# Nanobody side chains against a nuclear transport factor 2 family protein

The starting design is a 121-residue nanobody, modelled across the exposed strands of a nuclear transport factor 2 family protein from Burkholderiales, with its CDR3 loop reaching a neighbouring helix.

Target sequence: MSEISTKGRELYAALNSGDADALARLLRDDFSGCLSPGLPRGLGKTYGGLNAMMGEAWAVVDQLFDLDVEVDQLFEAGDMLIARGMYHGTAKQSGKAFRAAFAHFWHYDGTQFSQLQQITDTGLWRDAIE

Starting nanobody: QVQLVESGGGLVQAGGSLRLSCAASGFTLSDYNPYWYRQAPGKEREWVAAIKADNGRTRYADSVKGRFTISRDNAKNTVYLQMNSLKPEDTAVYYCNVARIIGGIREETYWGQGTQVTVSA

Co-folded model of the target and the binder:
Amino acid sequence: MSEISTKGRELYAALNSGDADALARLLRDDFSGCLSPGLPRGLGKTYGGLNAMMGEAWAVVDQLFDLDVEVDQLFEAGDMLIARGMYHGTAKQSGKAFRAAFAHFWHYDGTQFSQLQQITDTGLWRDAIE
Amino acid sequence: QVQLVESGGGLVQAGGSLRLSCAASGFTLSDYNPYWYRQAPGKEREWVAAIKADNGRTRYADSVKGRFTISRDNAKNTVYLQMNSLKPEDTAVYYCNVARIIGGIREETYWGQGTQVTVSA
């Protein structure tokens, strides 16, 4: 297994367990996260810096949803790792569950991940939270 | 030989109940997340219910919540779907699916062949 795939598996384990220390080791301080436009509560924007991604994106998602990320396939394209899978979530306020497909495009610099672009079915997220 | 076999489908009147079973052989079900899906004619397969293997948490599609119950019996290596207050809209082929998820990565998955449920008005 390549180094990027090994680090990717560690990354998803950390995301699913909420292991902030592991995330801080895997992601650059200047990490750029781009979440799908149309995600509810204004989440669908670009976050510059790891602190913004952790505190303004992932922490807010965790406040709103009980979420599991299920990756079905990892693909490599040079310094890019692409994860395809399903979000399986429950909106905490409504109690509504959903399964939304995603693609995550991660850029890897040889040591840490520097960028995420998330594409997902935002309509399903919006429907669940309402 | 690895196998996942659904049973318990059939014809039932609206308002009635059915219990679907999904028996696993050739592997230990307790390590897997069970899912039920359904597919009505001419429609896409849709997710119905799930159990998370590590903590037992259940989730249901909004269209079935309060009427359907997913459960498992690890001693019998079987997953169930109890379907109550059935509606004609529940008519579909129901599929059992199980997946082993390690650190968020889907490592192994199996599908059953499906069982027909028909709900008459």
């Amino acid at each position: 297994m390549s180094e990027i795939s090994t680090k990717g598996r560690e990354l998803y384990a950390a995301l699913n367990s909420g292991d902030a220390d592991a995330l801080a080791r895997l992601l650059r301080d200047d990490f750029s996260g781009c979440l799908s436009p149309g995600l509810p509560r204004g989440l669908g924007k670009t976050y510059g810096g790891l602190n913004a991604m952790m505190g303004e994106a992932w922490a807010v998602v965790d406040q709103l949803f009980d979420l599991d990320v299920e990756v079905d396939q990892l693909f490599e394209a040079g310094d890019m790792l692409i994860a395809r899978g399903m979000y399986h979530g429950t909106a905490k306020q409504s109690g509504k569950a959903f399964r939304a497909a995603f693609a995550h495009f991660w850029h890897y610099d040889g040591t840490q991940f520097s960028q995420l672009q998330q594409i997902t079915d935002t309509g399903l997220w919006r429907d669940a939270i309402e | 030989q690895v196998q996942l076999v659904e049973s318990g489908g059939g014809l039932v009147q609206a308002g009635g109940s059915l219990r679907l079973s999904c028996a696993a052989s050739g592997f230990t079900l307790s390590d897997y997340n069970p899912y039920w899906y359904r597919q009505a004619p001419g429609k896409e397969r849709e997710w119905v219910a799930a159990i998370k293997a590590d903590n037992g948490r259940t989730r249901y599609a909004d269209s079935v919540k309060g009427r359907f119950t997913i459960s498992r019996d690890n001693a019998k290596n079987t997953v169930y779907l109890q379907m109550n207050s059935l509606k004609p809209e529940d008519t579909a082929v129901y599929y059992c699916n199980v997946a082993r998820i390690i650190g968020g990565i889907r490592e192994e998955t199996y599908w059953g062949q499906g069982t027909q449920v028909t709900v008459s008005a």

Residues are numbered sequentially along each chain, without an antibody numbering scheme. All structures and effects described here are computed predictions about the interface, not measurements.

In CDR2, the binder's Lys52, Arg57 and Arg59 face an acidic patch formed by the target's Asp66 and Asp68. Tyr35 in CDR1 and Ile101 in CDR3 meet target Glu70, while framework Trp47 rests on target His88, Ala97 and Arg99. Further along CDR3, binder residues 103 to 107 run past the target's Val71 strand and the helix carrying Arg9, Tyr12 and Ala13.

Each candidate is built from the current lead, initially this design, and succeeds it only if predicted affinity rises. All replacements are in the nanobody.

## The CDR3 glycines and the charged contacts

What happens when Arg59Gly in CDR2 is combined with Gly103Tyr in CDR3?

Predicted affinity falls sharply, and the candidate cannot be placed reliably on the target. Arg59 forms salt bridges with target Asp66 and Asp68, hydrogen-bonds to Thr90 and the Asp66 backbone, and lies against His88, Gly89 and Ala97. Glycine has no side chain for this work. Tyrosine, meanwhile, adds bulk where Gly103 makes a backbone hydrogen bond with target Ala13. Either replacement could be responsible.

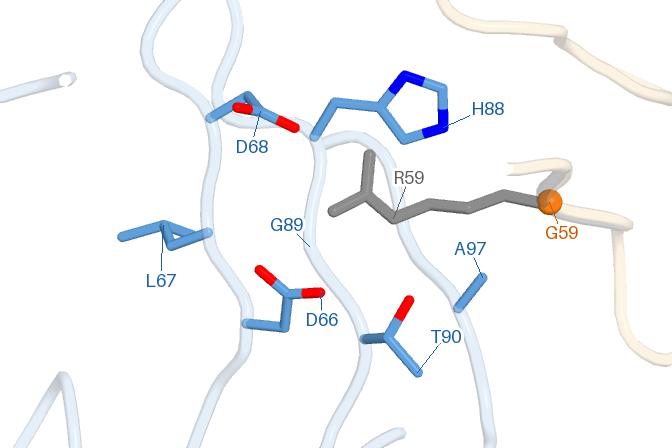
Arg59Gly, overlaid on the earlier design's pose near target Asp66, Asp68, His88 and Thr90, with the old side chain in gray, the new in orange and target residues in blue. Here and below, any dashes link polar atoms that lie close in one sampled model; a bond that most other predictions lack is treated as absent in the text.

How does CDR3 respond to Gly104Arg with Glu107Met?

There is a large fall in predicted affinity, with no dependable pose. Gly104 hydrogen-bonds backbone to backbone with target Val71, a close approach that may leave little room for arginine. Methionine also lacks the negative charge that pairs Glu107 with target Arg9.

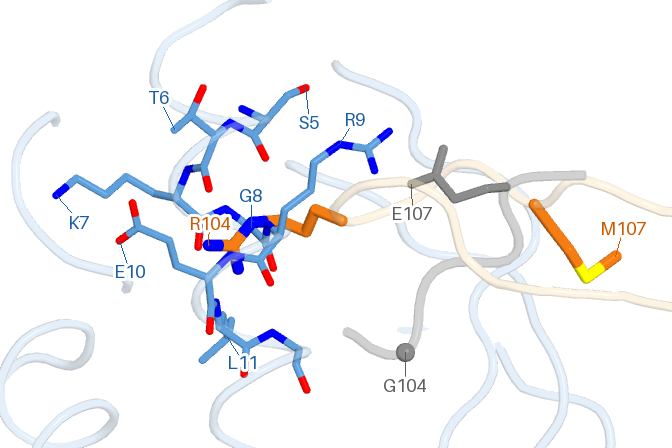
Gly104Arg and Glu107Met, overlaid on the earlier pose beside target Thr6, Arg9 and Tyr12.

What about Gly104Ala, this time with Arg106Phe?

Predicted affinity again drops steeply, and the binding geometry is uncertain. Alanine adds just a methyl group, but even that restricts the backbone angles open to glycine. Arg106 makes a salt bridge with target Glu70, touches Asp72 and bonds to Val71 through its backbone. Phenylalanine could keep the backbone bond but not the charge pair. The two effects cannot be separated.

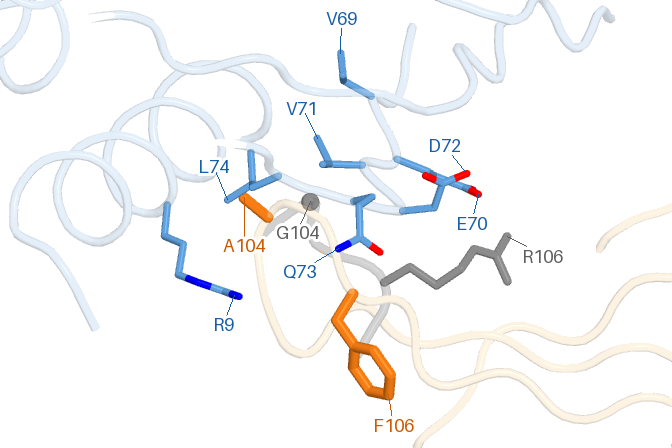
Gly104Ala and Arg106Phe, overlaid on the earlier pose along target Glu70, Val71 and Asp72.

## The target's helix and adjoining strand

What follows from Tyr35Gln in CDR1 together with Ile105Asn in CDR3?

Predicted affinity falls, and the nanobody adopts a different pose. Tyr35 originally hydrogen-bonds to target Glu70 and leans on Arg99, while Ile105 nestles against Arg9, Tyr12 and Val71. In the new arrangement, Gln35 touches target Thr90 and Asn105 touches Leu124. The smaller, more polar side chains probably anchor the original position less well.

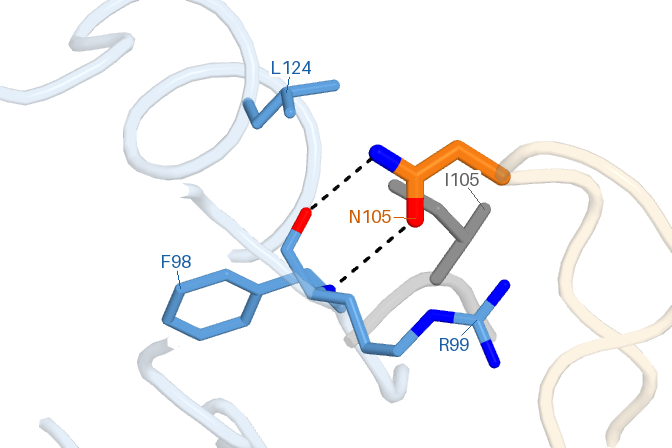
Ile105Asn near target Phe98, Arg99 and Leu124, with the old binder overlaid on the new pose.

How do the neighbouring replacements Gly104Leu and Ile105Val fare?

They bring a steep fall in predicted affinity and leave the pose unresolved. Leucine may crowd the backbone contact that Gly104 makes with target Val71. Valine keeps isoleucine's branched, nonpolar character, but is one carbon shorter and may fill the space by target Tyr12 less completely.

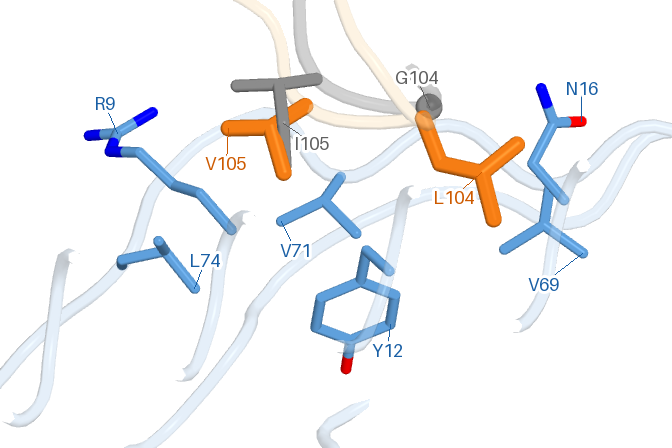
Gly104Leu and Ile105Val among target Arg9, Tyr12 and Val71.

What is the effect of Arg106Ile plus Glu107Trp?

Predicted affinity falls a long way, and no trustworthy pose emerges. The pair removes two charges that form salt bridges, from binder Arg106 to target Glu70 and from binder Glu107 to target Arg9. It also puts a large ring system on the loop. This comparison alone cannot show which replacement matters.

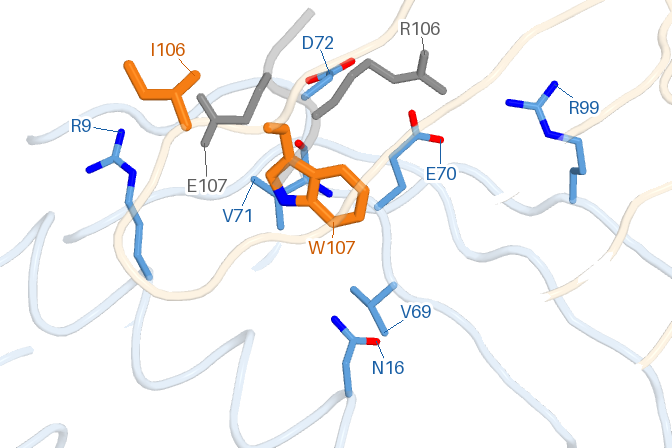
Arg106Ile and Glu107Trp near target Arg9, Glu70, Val71 and Asp72.

## The acidic patch and the helix

Where do Lys52Asn in CDR2 and Gly103Val in CDR3 take the design?

The result is a large fall in predicted affinity, without a settled pose. Lys52 lies against target Asp68 and forms a salt bridge that short, neutral asparagine cannot reproduce. Branched valine may also distort the loop where Gly103 meets the backbone of target Ala13.

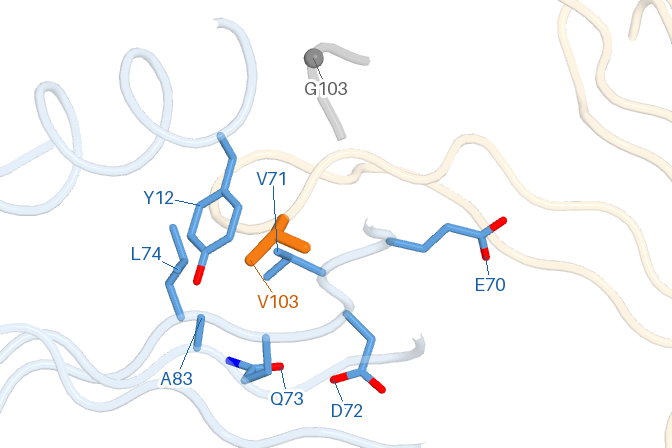
Gly103Val, overlaid on the earlier pose near target Tyr12, Val71 and Leu74.

What comes of pairing Lys52Arg with Ile105Gln?

Predicted affinity falls heavily, and the nanobody's placement is uncertain. Arginine retains the charge that suits target Asp68, though its tip is broader than lysine's. Glutamine puts a polar amide where Ile105 fits against target Arg9, Tyr12 and Val71. That looks like the greater chemical mismatch, but neither replacement is tested alone.

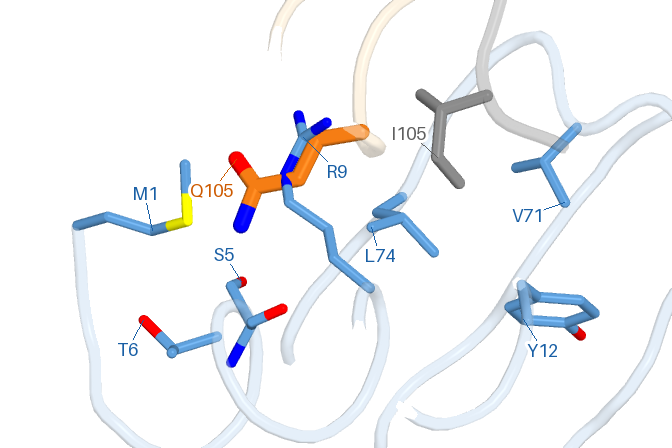
Ile105Gln, overlaid on the earlier pose beside target Arg9, Tyr12 and Val71.

How does Asn33Asp in CDR1 combine with Glu107Ser in CDR3?

Predicted affinity drops sharply, with no convincing pose. Asn33 only grazes target Glu70, but aspartate would bring a negative charge near that acid. Serine, short and neutral, cannot replace the salt bridge from Glu107 to target Arg9. Both repulsion and lost attraction are plausible causes.

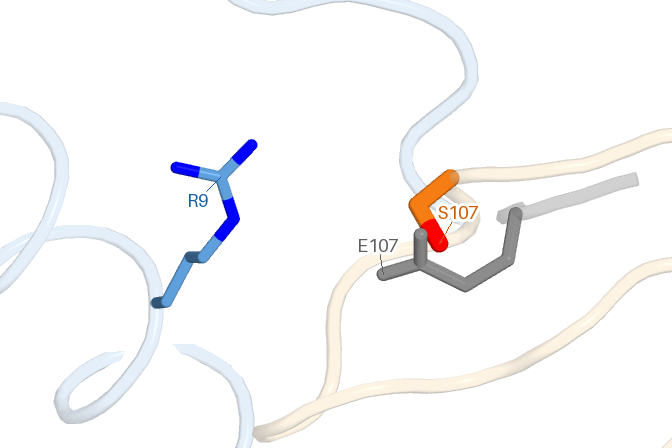
Glu107Ser beside target Arg9.

And if Asn33Asp is accompanied by Arg57Trp in CDR2?

Again the fall in predicted affinity is large and the pose undetermined. Arg57 pairs with target Asp66 and Asp68, whereas tryptophan offers these acids a bulky, uncharged ring. Asp33 may also repel target Glu70, though it has a different partner in each candidate and cannot be blamed by itself.

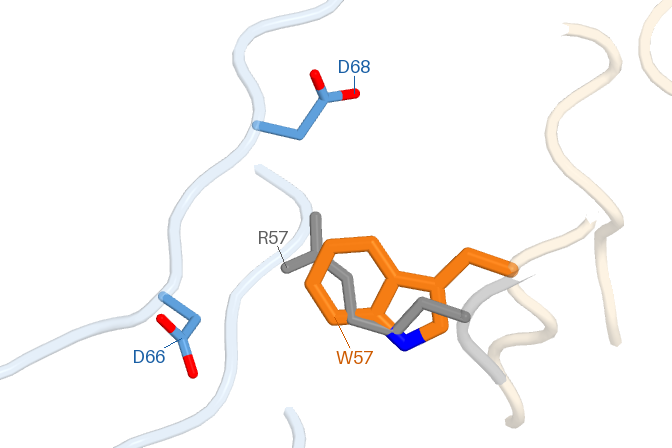
Arg57Trp facing target Asp66 and Asp68.

## Around the target's Glu70 and Val71

What does Arg106Ile do on its own?

Predicted affinity rises, and this candidate becomes the current lead. Ile106 gives up the salt bridge with target Glu70, but keeps the backbone bond to Val71 and the contact with Asp72, and now rests against Val71 too. It also removes a positive charge close to target Arg99. Closer packing and less repulsion may outweigh the lost bridge.

This candidate differs from the earlier Arg106Ile and Glu107Trp pair only at position 107, so the tryptophan accounts for that large predicted fall.

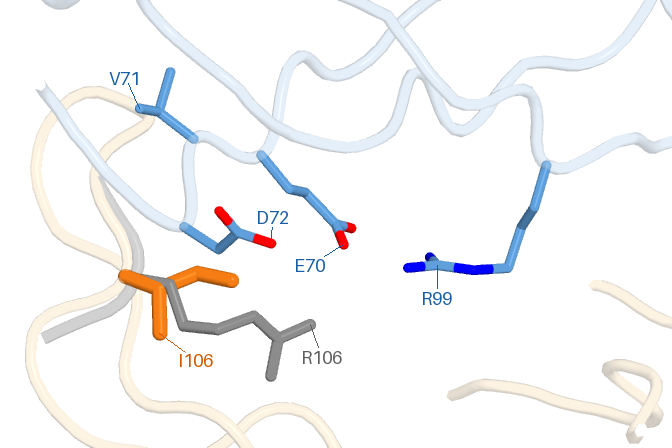
Arg106Ile among target Glu70, Val71, Asp72 and Arg99.

With Ile106 in place, what do Ile105Leu and Glu107Tyr do?

Predicted affinity falls far below the current lead's, and no reliable pose is found. Leucine is as large as isoleucine but branches differently, which may alter the fit against target Arg9, Tyr12 and Val71. Tyrosine could lie against Arg9, but cannot form the salt bridge that Glu107 does.

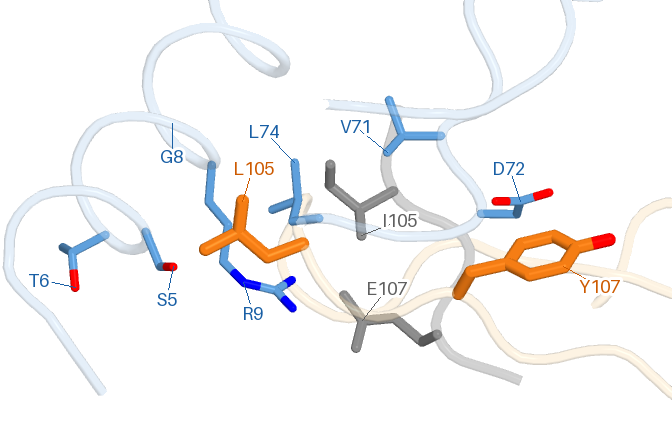
Ile105Leu and Glu107Tyr, overlaid on the earlier pose near target Arg9, Val71 and Leu74.

What results from Tyr35Gln together with Arg57His?

A large fall in predicted affinity results. Gln35 loses tyrosine's hydrogen bond to target Glu70 and only brushes His88 and Arg99. Arg57, which in the current lead touches and forms a salt bridge with target Asp66, gives way to a histidine that scarcely reaches it. Both new side chains appear too short to maintain the old contacts.

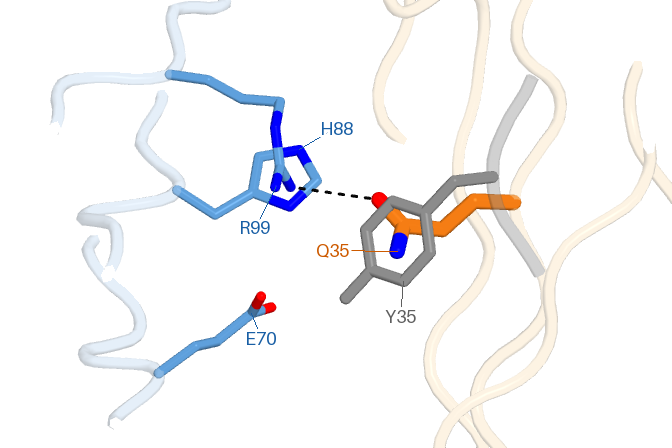
Tyr35Gln near target Glu70, His88 and Arg99.

How does the loop take Ile101Tyr along with Ile106Arg?

Predicted affinity rises, giving a new current lead. Ile101 merely rests against target Glu70, while Tyr101 keeps that contact and adds a hydrogen bond, as a hydroxyl group readily can with a carboxylate. The restored Arg106 keeps the Val71 backbone bond and the Asp72 contact, and also hydrogen-bonds to the Asp72 backbone.

This design differs from the start only by Ile101Tyr, so the predicted gain over the start belongs to tyrosine. Whether arginine or isoleucine is preferable at 106 alongside it remains untested.

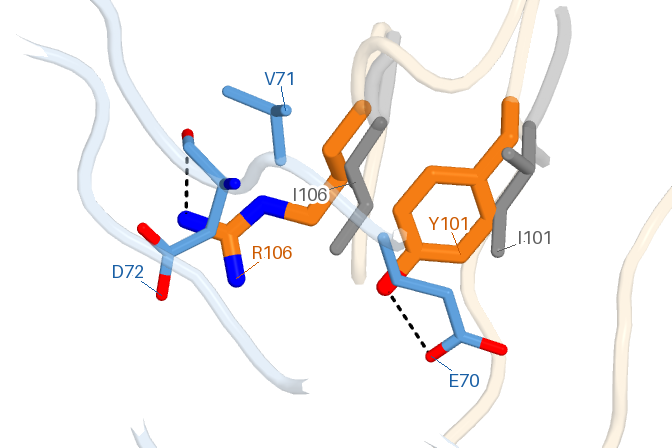
Ile101Tyr and Ile106Arg along target Glu70, Val71 and Asp72.

## CDR2, CDR3 and the target's acidic strand

With Tyr101 carried forward, what follows from Arg57Ala and Gly104Ile?

Predicted affinity falls steeply, and the complex has no well-defined pose. Alanine cannot make the salt bridge from Arg57 to target Asp66. Isoleucine puts a branched side chain where Gly104 approaches the backbone of target Val71. Every candidate replacing this glycine loses a dependable pose, which suggests tight space, although each carries a second replacement.

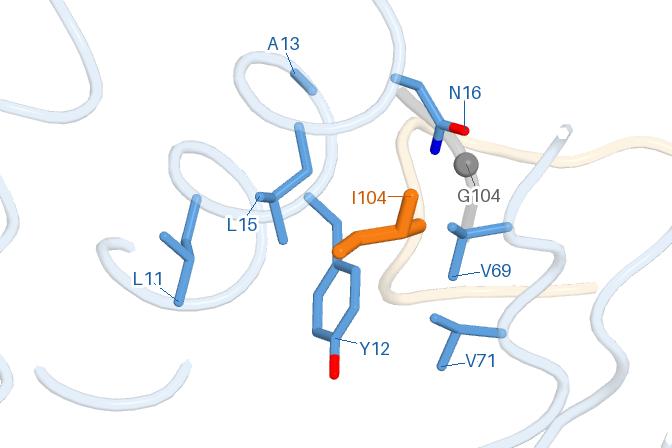
Gly104Ile, overlaid on the earlier pose near target Tyr12, Asn16 and Val71.

What happens with Lys52Arg and Arg106Leu?

Predicted affinity drops substantially, and the pose shifts. Arg52 preserves lysine's contact and salt bridge with target Asp68. Leu106, however, only skims target Val71, losing arginine's hydrogen bonds to the Val71 and Asp72 backbones, and Tyr101 loses its bond to Glu70. The visible damage is in CDR3, but either replacement could cause the shift. Given the Ile106 result, lost charge alone is an unlikely explanation.

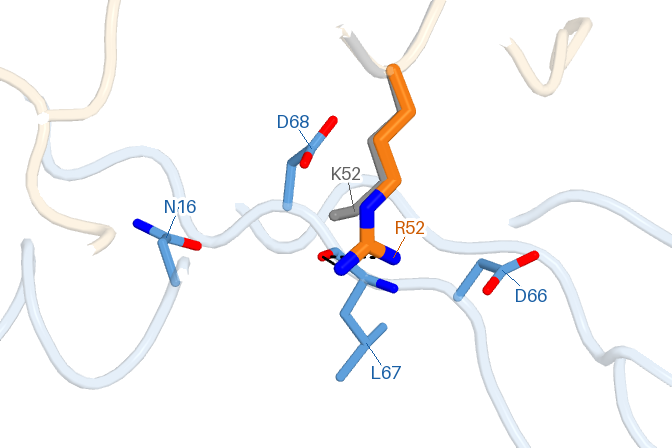
Lys52Arg near target Asp66 and Asp68, with the old binder overlaid on the new pose.

How does CDR2 respond to Asp54Ser with Arg57Gln?

Predicted affinity rises, and the candidate becomes the current lead. Position 54 has no persistent target contact as either aspartate or serine. Gln57 exchanges the salt bridge with target Asp66 for a hydrogen bond. Elsewhere, binder Arg59 gains a hydrogen bond to the backbone of target His88, and binder Arg106 gains a salt bridge with target Asp72. The nanobody may settle more closely, but the contacts do not reveal which replacement is responsible.

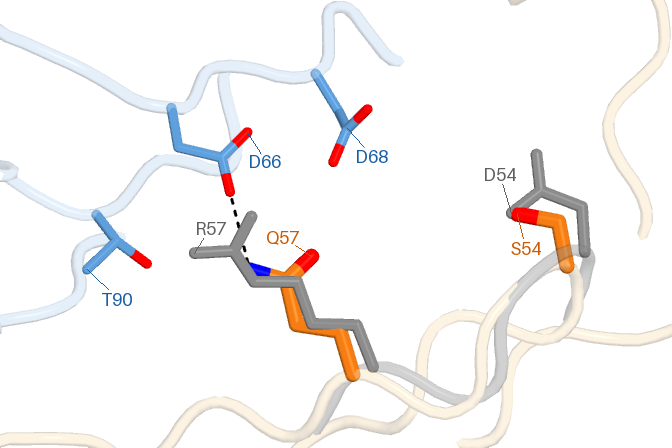
Asp54Ser and Arg57Gln near target Asp66, Asp68 and Thr90.

## The interface as a whole

The best design overall carries Asp54Ser, Arg57Gln and Ile101Tyr. Its predicted affinity is far above that of the start, and its interface is modelled with confidence.

Final nanobody: QVQLVESGGGLVQAGGSLRLSCAASGFTLSDYNPYWYRQAPGKEREWVAAIKASNGQTRYADSVKGRFTISRDNAKNTVYLQMNSLKPEDTAVYYCNVARYIGGIREETYWGQGTQVTVSA

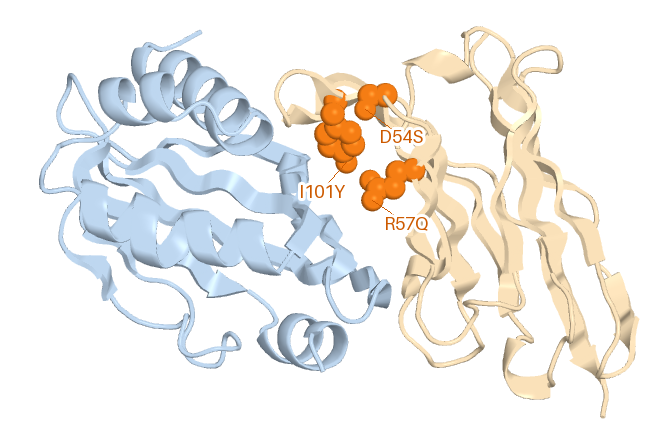
The whole final complex, with the target in pale blue, the binder in pale orange and side chains that differ from the start as orange spheres.

At the target's acidic strand, the predictions favor positive side chains at binder positions 52 and 59, with Arg59 also reaching target His88 and Thr90. Position 57 can be neutral, as glutamine, which still hydrogen-bonds to target Asp66. Target Glu70 suits tyrosines at binder positions 35 and 101, each offering a hydrogen bond. Framework Tyr37, Trp47 and Lys65, never varied, support the interface along target Gly95 to Arg99.

In CDR3, the predictions favor glycines at 103 and 104 for close backbone contact, isoleucine at 105 against target Tyr12 and Val71, and glutamate at 107 opposite target Arg9. Position 106 accepts arginine or isoleucine, both of which keep the backbone bond to Val71.

The clearest replacement to avoid is tryptophan at 107. Side chains on the two glycines, polar residues at 105, glutamine at 35 and aspartate at 33 also accompany lower predicted affinity, though that evidence comes entirely from paired replacements.